Interviewer: The target is a DUF6898 domain-containing protein from Devosia, possibly just one domain of it: MTSGEVLFEFVQLGQQMRVAAIHADTGTEVVVITPRSASRAQMQQLALAKLRMKLGDTPEPPKRLF

The starting minibinder is: MSFKELERELFLLMLRMMSPELFEYWDRFYDEFLEEVRREAREAGKPLSEEEYDEIYDRVSRKYYKEWREKIEKFKKKLQ

The two are predicted to dock like this:
Amino acid sequence: MTSGEVLFEFVQLGQQMRVAAIHADTGTEVVVITPRSASRAQMQQLALAKLRMKLGDTPEPPKRLF
Amino acid sequence: MSFKELERELFLLMLRMMSPELFEYWDRFYDEFLEEVRREAREAGKPLSEEEYDEIYDRVSRKYYKEWREKIEKFKKKLQ
Repeated sequence: MTSGEVLFEFVQLGQQMRVAAIHADTGTEVVVITPRSASRAQMQQLALAKLRMKLGDTPEPPKRLF
Repeated sequence: MSFKELERELFLLMLRMMSPELFEYWDRFYDEFLEEVRREAREAGKPLSEEEYDEIYDRVSRKYYKEWREKIEKFKKKLQ
């Protein structure tokens, strides 16, 4: 089960970048602040890693009553 | 070493470790740091130029420099 897109938004904040990664299926959003000197690939890699951690911190699935 | 260099080092360390502990510290430090920057900017009582904002950013960053450096060194030891 791997369906779902991740969308990225990049906004320059002076000497930093605000990089948002949004998981389309759940609407989960994370933000990282990166140096402007980082490559776009590095920014996306870090934001995606943070998103996966937040998704992995989701509470356990409901247990079956039986 | 400048605060910008520390930020770059932290960013590269985050990419190498991708550790939940390091992400938590990074988020908390940035949230606290940026909130203090915004608070001081508001105390000016006027809209600030980009240069004036950067000056506040640099000044507040000096308060956090030692703590950030210590954290970076702690996490570097975990890579050993």

Designer: Every structure and every judgment about binding here comes from computation, not from experimental measurement.

Interviewer: What does R8S/F23A do to the starting binder?

Designer: The pair is computed to be unfavorable. It removes a positive charge from the binder's first helix and an aromatic ring from its second. Neither version has a reliable placement on the target, so contacts cannot explain the loss.

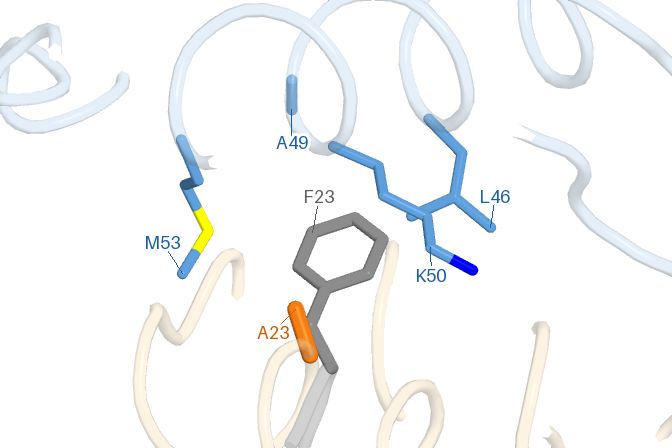
F23A is shown with the old side chain in gray, the new one in orange, and target residues Leu46, Ala49, Lys50 and Met53 in blue. Each close-up shows one of several predicted models, with close polar atoms joined by dashes; some don't hold up in repeat predictions, and the text doesn't count them.

Interviewer: How about Y30W, a larger ring in the second helix?

Designer: The predicted effect is neutral. The binder's position is uncertain with either ring, and the starting design remains the running best.

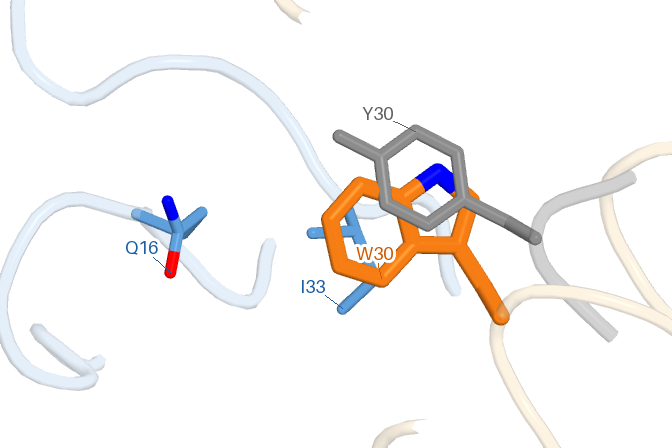
Y30W is shown with target residues Gln16 and Ile33.

Interviewer: And W26Y, in the same helix?

Designer: It is inferior by the score and is dropped. Tyrosine offers a smaller ring system and a differently placed hydrogen-bond donor, but without a dependable pose I cannot say whether either matters.

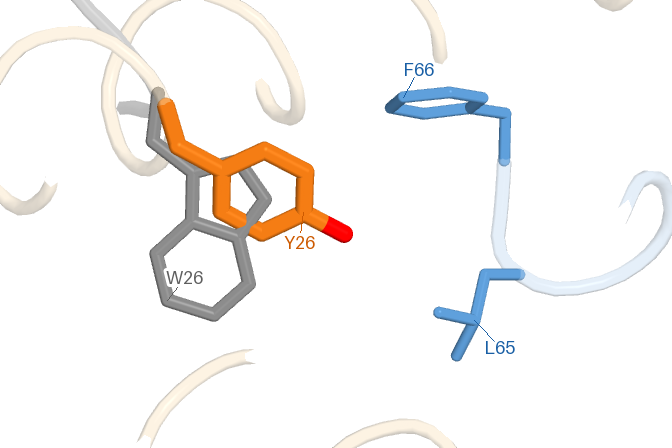
W26Y is shown near target Leu65 and Phe66, with the old binder laid onto the new pose.

Interviewer: What happens with F11Y/F23Q?

Designer: The predicted effect is negative. Two binder phenylalanines, one on each of the first two helices, become more polar. Losing hydrophobic character might hurt, though there are no trustworthy contacts to support that.

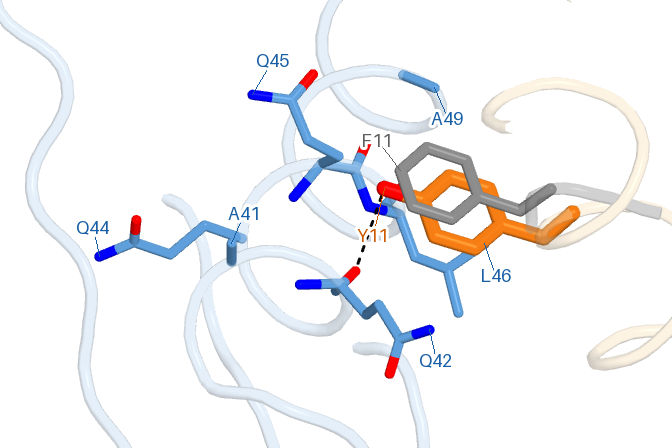
F11Y is shown near target Gln42, Gln45, Leu46 and Ala49, with the old binder overlaid on the new pose.

Interviewer: How does R8M/M18I compare with the start?

Designer: It is computed to be unfavorable. Binder position 8 loses its charge, and the loop after the first helix trades flexible methionine for branched isoleucine. The placement is still unresolved, and so is the cause.

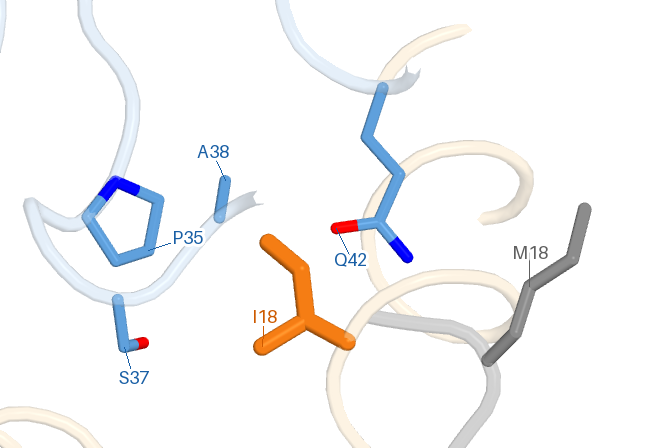
M18I is shown near target Pro35, Ser37, Ala38 and Gln42, with the old binder superimposed on the new pose.

Interviewer: What about R8L/D27E?

Designer: That step is inferior by the score. Leucine makes binder position 8 hydrophobic, while glutamate lengthens the acid at 27. Each replacement of Arg8 so far comes with another substitution and an uncertain pose, so I cannot blame the missing arginine.

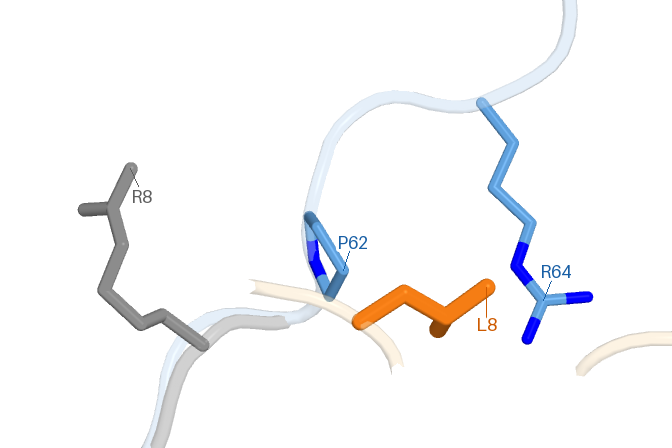
R8L is shown near target Pro62 and Arg64, with the old binder laid onto the new pose.

Interviewer: And F11I/L15I, both in the first helix?

Designer: The score is essentially unchanged. Both binder positions stay hydrophobic, no convincing pose emerges, and the start is still the running best.

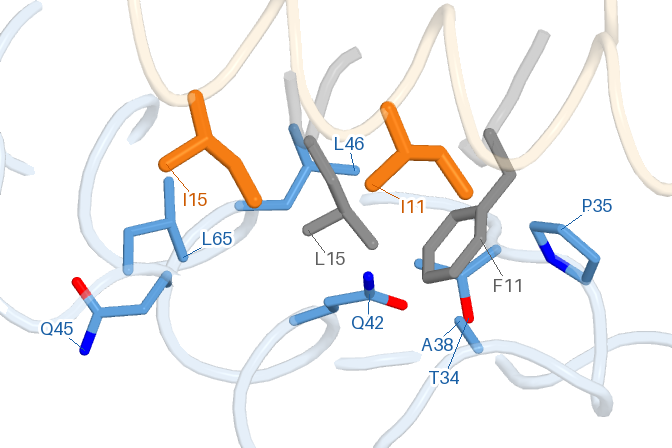
F11I/L15I is shown with target residues including Pro35, Gln42, Gln45 and Leu46.

Interviewer: What comes of P20K/V37L, in the second helix?

Designer: The modelled interface improves, and this becomes the running best. There is now a pose clear enough to interpret, yet binder Lys20 only grazes target Met53, and binder Leu37 makes no consistent contact. Direct contacts therefore explain little. Replacing proline and valine with residues that generally favor helices may steady the binder, but neither substitution is tested alone.

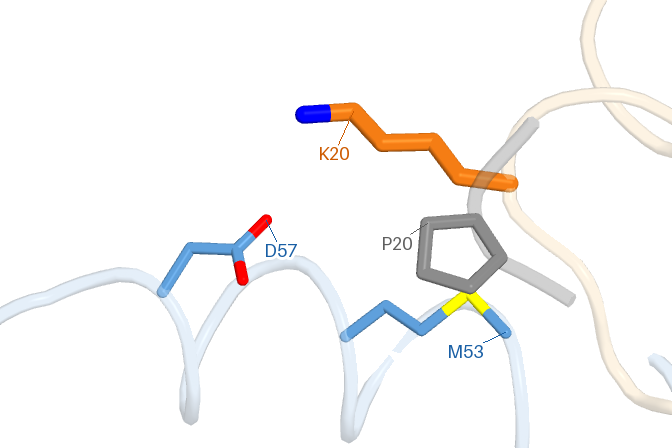
P20K is shown with target residues Met53 and Asp57.

Interviewer: From there, what does E7R/F11Y/D27Y/F33M do?

Designer: The predicted effect is strongly negative. In the running best, binder Glu7 rests against target Pro35, and binder Phe11 nestles among target Thr34, Pro35, Ala38, Gln42 and Leu46. Binder Asp27 forms a salt bridge with target Lys50, while binder Phe33 just brushes target Gln16. The variant has no reliable placement. Removing the bridging acid and adding a hydroxyl to a well-packed ring are plausible causes, though the four substitutions cannot be separated.

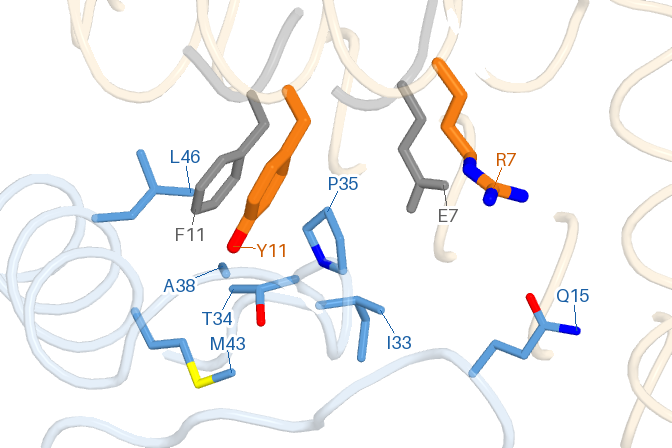
F11Y and E7R are shown near target Gln15, Pro35, Ala38 and Leu46, with the variant laid onto the earlier design's pose.

Interviewer: How does K4Q/F11H/D27S/L34F fare?

Designer: The modelled interface deteriorates sharply, and the pose becomes uncertain. Beforehand, binder Lys4 lightly touches target Gln15 and Gln16, and binder Leu34 leans on target Ile33. As in the previous step, the binder's Phe11 becomes more polar and its Asp27 loses the charge that pairs with target Lys50. That overlap suggests one or both matter, although a bulkier residue at 34 could contribute.

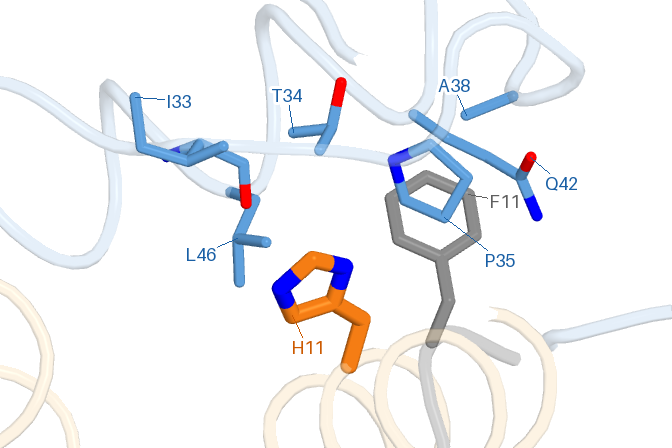
F11H is shown with target residues Ile33, Thr34, Pro35, Ala38, Gln42 and Leu46.

Interviewer: What is the result of F11I/M14V?

Designer: It is computed to be unfavorable, so the running best stands. Binder Met14 lies against target Leu46, which binder Phe11 also contacts, and after the substitutions the placement is no longer dependable. Both replacements are hydrophobic, but smaller and branched near the backbone. My inference is that this patch needs reach and shape as well as hydrophobicity.

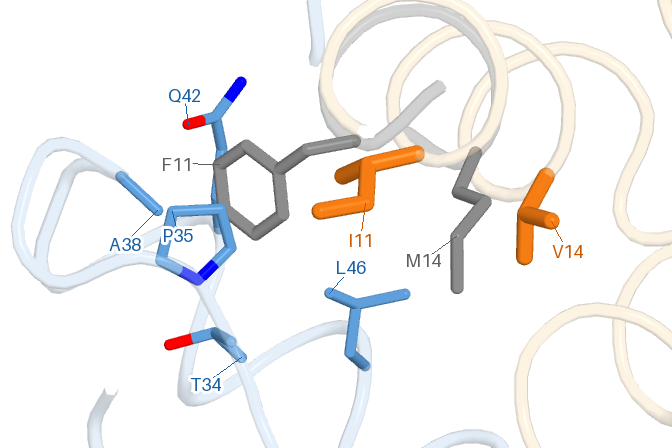
F11I/M14V is shown with target residues Thr34, Pro35, Ala38, Gln42 and Leu46.

Interviewer: And Y30A/D54N?

Designer: The predicted effect is neutral, and the pair is not kept. Binder Tyr30 touches target Gln16 and Ile33, whereas alanine retains only Ile33. On the binder's third helix, Asp54 scarcely reaches target Gln15, while asparagine packs against it and hydrogen-bonds to its backbone. A loss and a gain may cancel, or both may be minor.

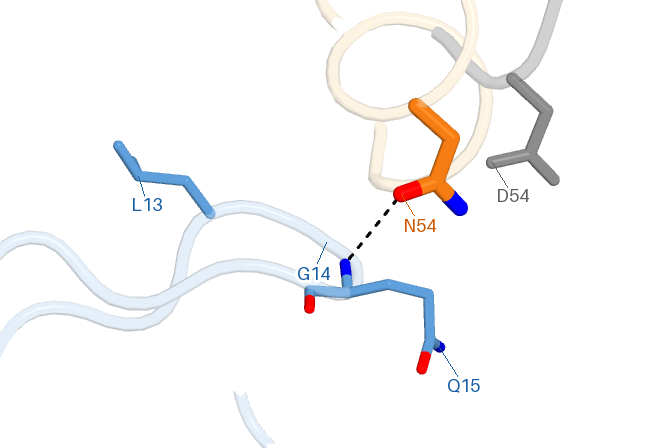
D54N is shown with target residues Leu13, Gly14 and Gln15.

Interviewer: What about Y30G/E50D?

Designer: It is superior by the score and becomes the running best. Binder Gly30 gives up the tyrosine's packing, leaving a faint touch on target Ile33. In the binder's third helix, Asp50 meets target Gly14, where glutamate has no lasting contact. Elsewhere, binder Asp31 gains a salt bridge with target Lys50, and binder Met18 loses contact with target Ala49. Removing the ring may let the helices settle differently, but glycine usually destabilizes a helix, and the benefit could instead come from Asp50.

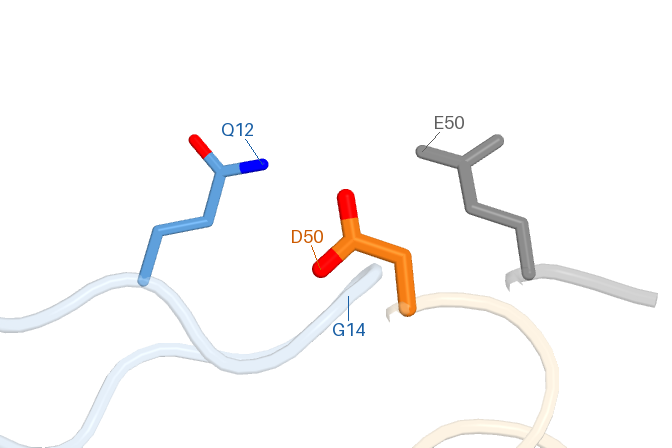
E50D is shown with target residues Gln12 and Gly14.

Interviewer: What does M14L do on that background?

Designer: It is computed to be favorable and is carried forward. Both side chains sit against target Leu46, so the partner is unchanged, and here the credit belongs to a single substitution. Leucine is less flexible than methionine and suits a helix, so it may present a better-defined hydrophobic surface. The valine tried earlier is shorter and less suited to helices, which fits this reading, although that step also changes binder Phe11.

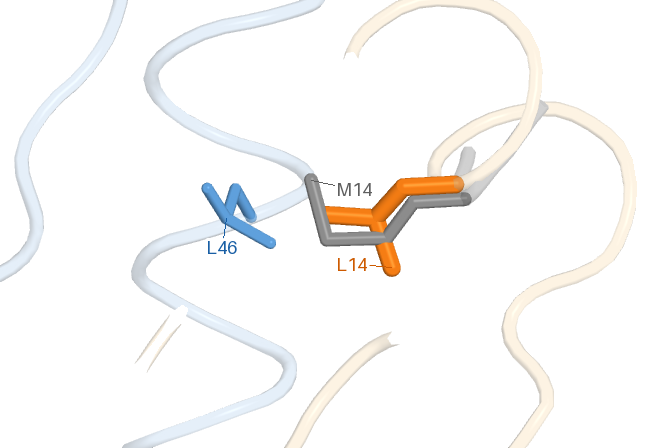
M14L is shown with target residue Leu46.

Interviewer: How does E7F/R16E/F23M/Y57F turn out?

Designer: The modelled interface improves, giving a new running best. Binder Glu7 hydrogen-bonds to target Gln16 and touches Pro35, whereas phenylalanine spreads across target Gln16, Ile33 and Pro35. On the binder's third helix, Phe57 stays against target Gln16 but lacks the tyrosine's hydrogen bond. Binder Met23 keeps the old ring's contacts with target Leu46 and Met53, losing Lys50. Binder position 16 has no regular target partner before or after.

Nearby, binder Lys4 gains packing against target Gln15, and binder Arg8 now touches target Pro35 and hydrogen-bonds to Ser37. Target Gly14 loses a backbone hydrogen bond with binder Asp50 and contact with binder Asp54. Broader packing along the first helix may outweigh the lost hydrogen bonds, but no single substitution can claim the gain.

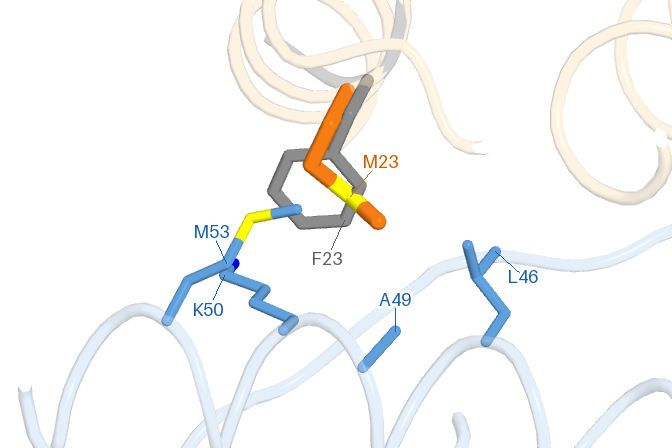
F23M is shown near target Leu46, Ala49, Lys50 and Met53, with the old binder overlaid on the new pose.

Interviewer: And K4R/E43R?

Designer: It is about level by the score and is not adopted. Arginine at binder position 4 lies against target Gln15 just as lysine does, consistent with their similar long, positive side chains. Binder position 43, in the second helix, makes no sustained contact with either charge.

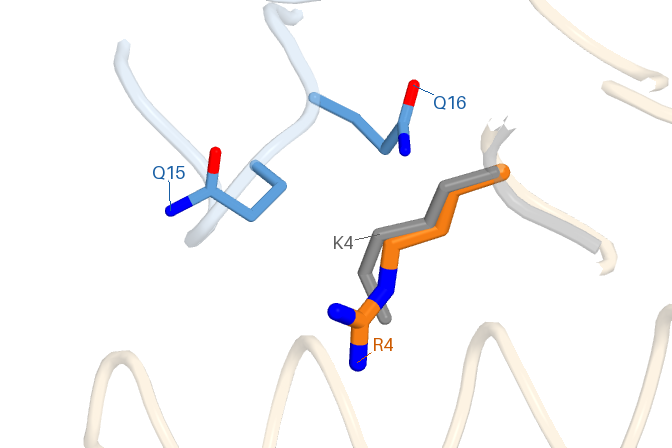
K4R is shown with target residues Gln15 and Gln16.

Interviewer: What happens with M17H?

Designer: The predicted effect is negative, so methionine stays. Neither residue at this first-helix position holds a contact with the target. Binder Phe7 even gains contact with target Thr34, and binder Asp54 with target Gly14, so the contacts do not explain the decline. Histidine may disturb the binder's own helix or packing.

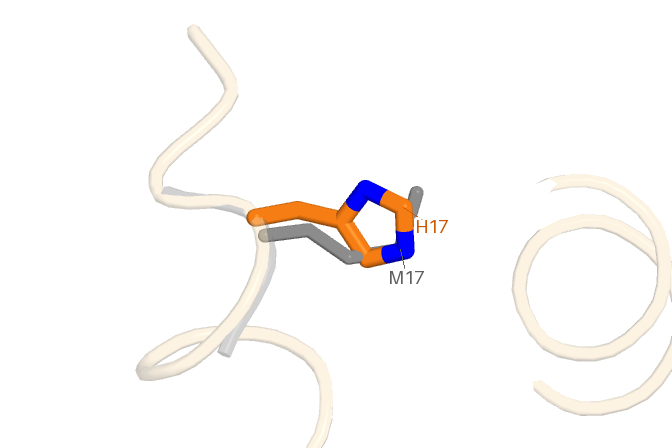
M17H is shown with no target residue close enough to be drawn.

Interviewer: Which design is best overall?

Designer: The one carrying E7F/M14L/R16E/P20K/F23M/Y30G/V37L/E50D/Y57F. It is far superior to the start by the score, though its predicted interface is only moderately confident. Its sequence is: MSFKELFRELFLLLLEMMSKELMEYWDRFGDEFLEELRREAREAGKPLSDEEYDEIFDRVSRKYYKEWREKIEKFKKKLQ

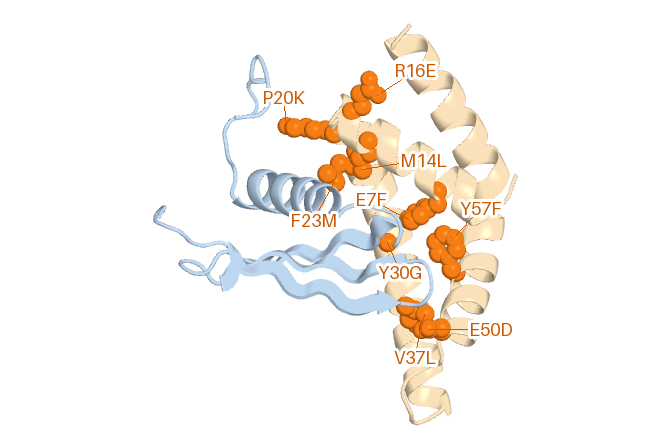
The final complex is shown with the target in pale blue, the binder in pale orange, and side chains that differ from the start as orange spheres.

Interviewer: So what does this target want from a binder?

Designer: The predictions favor hydrophobic coverage of target Ile33, Pro35 and Leu46. On the binder's first helix, that means phenylalanine at 7 over Ile33 and Pro35, phenylalanine at 11 spanning Pro35 and Leu46, and leucines at 14 and 15 against Leu46. Binder Met18 and Met23 extend the coverage to target Ala49 and Met53. Binder Trp26 both touches target Leu46 and hydrogen-bonds to the backbone of Ile33.

Along the target's strands, the favored design uses rings and leucines: binder Phe33 and Phe57 against target Gln16, binder Leu34 against target Arg18 and Ile33, and binder Leu37 and Tyr53 against target Leu13. Polar residues complete the interface. Binder Asp27 pairs with target Lys50, binder Arg8 hydrogen-bonds to target Ser37, and binder Lys4, Asp50 and Asp54 meet the target loop at Gly14 and Gln15. Binder position 30 does not appear to need a ring.

The predictions argue against histidine at binder position 17 and tyrosine at 26, the latter judged without a reliable pose. More tentatively, because those substitutions come in groups, they favor avoiding a polar or smaller residue at 11, valine at 14, and loss of the acid at 27.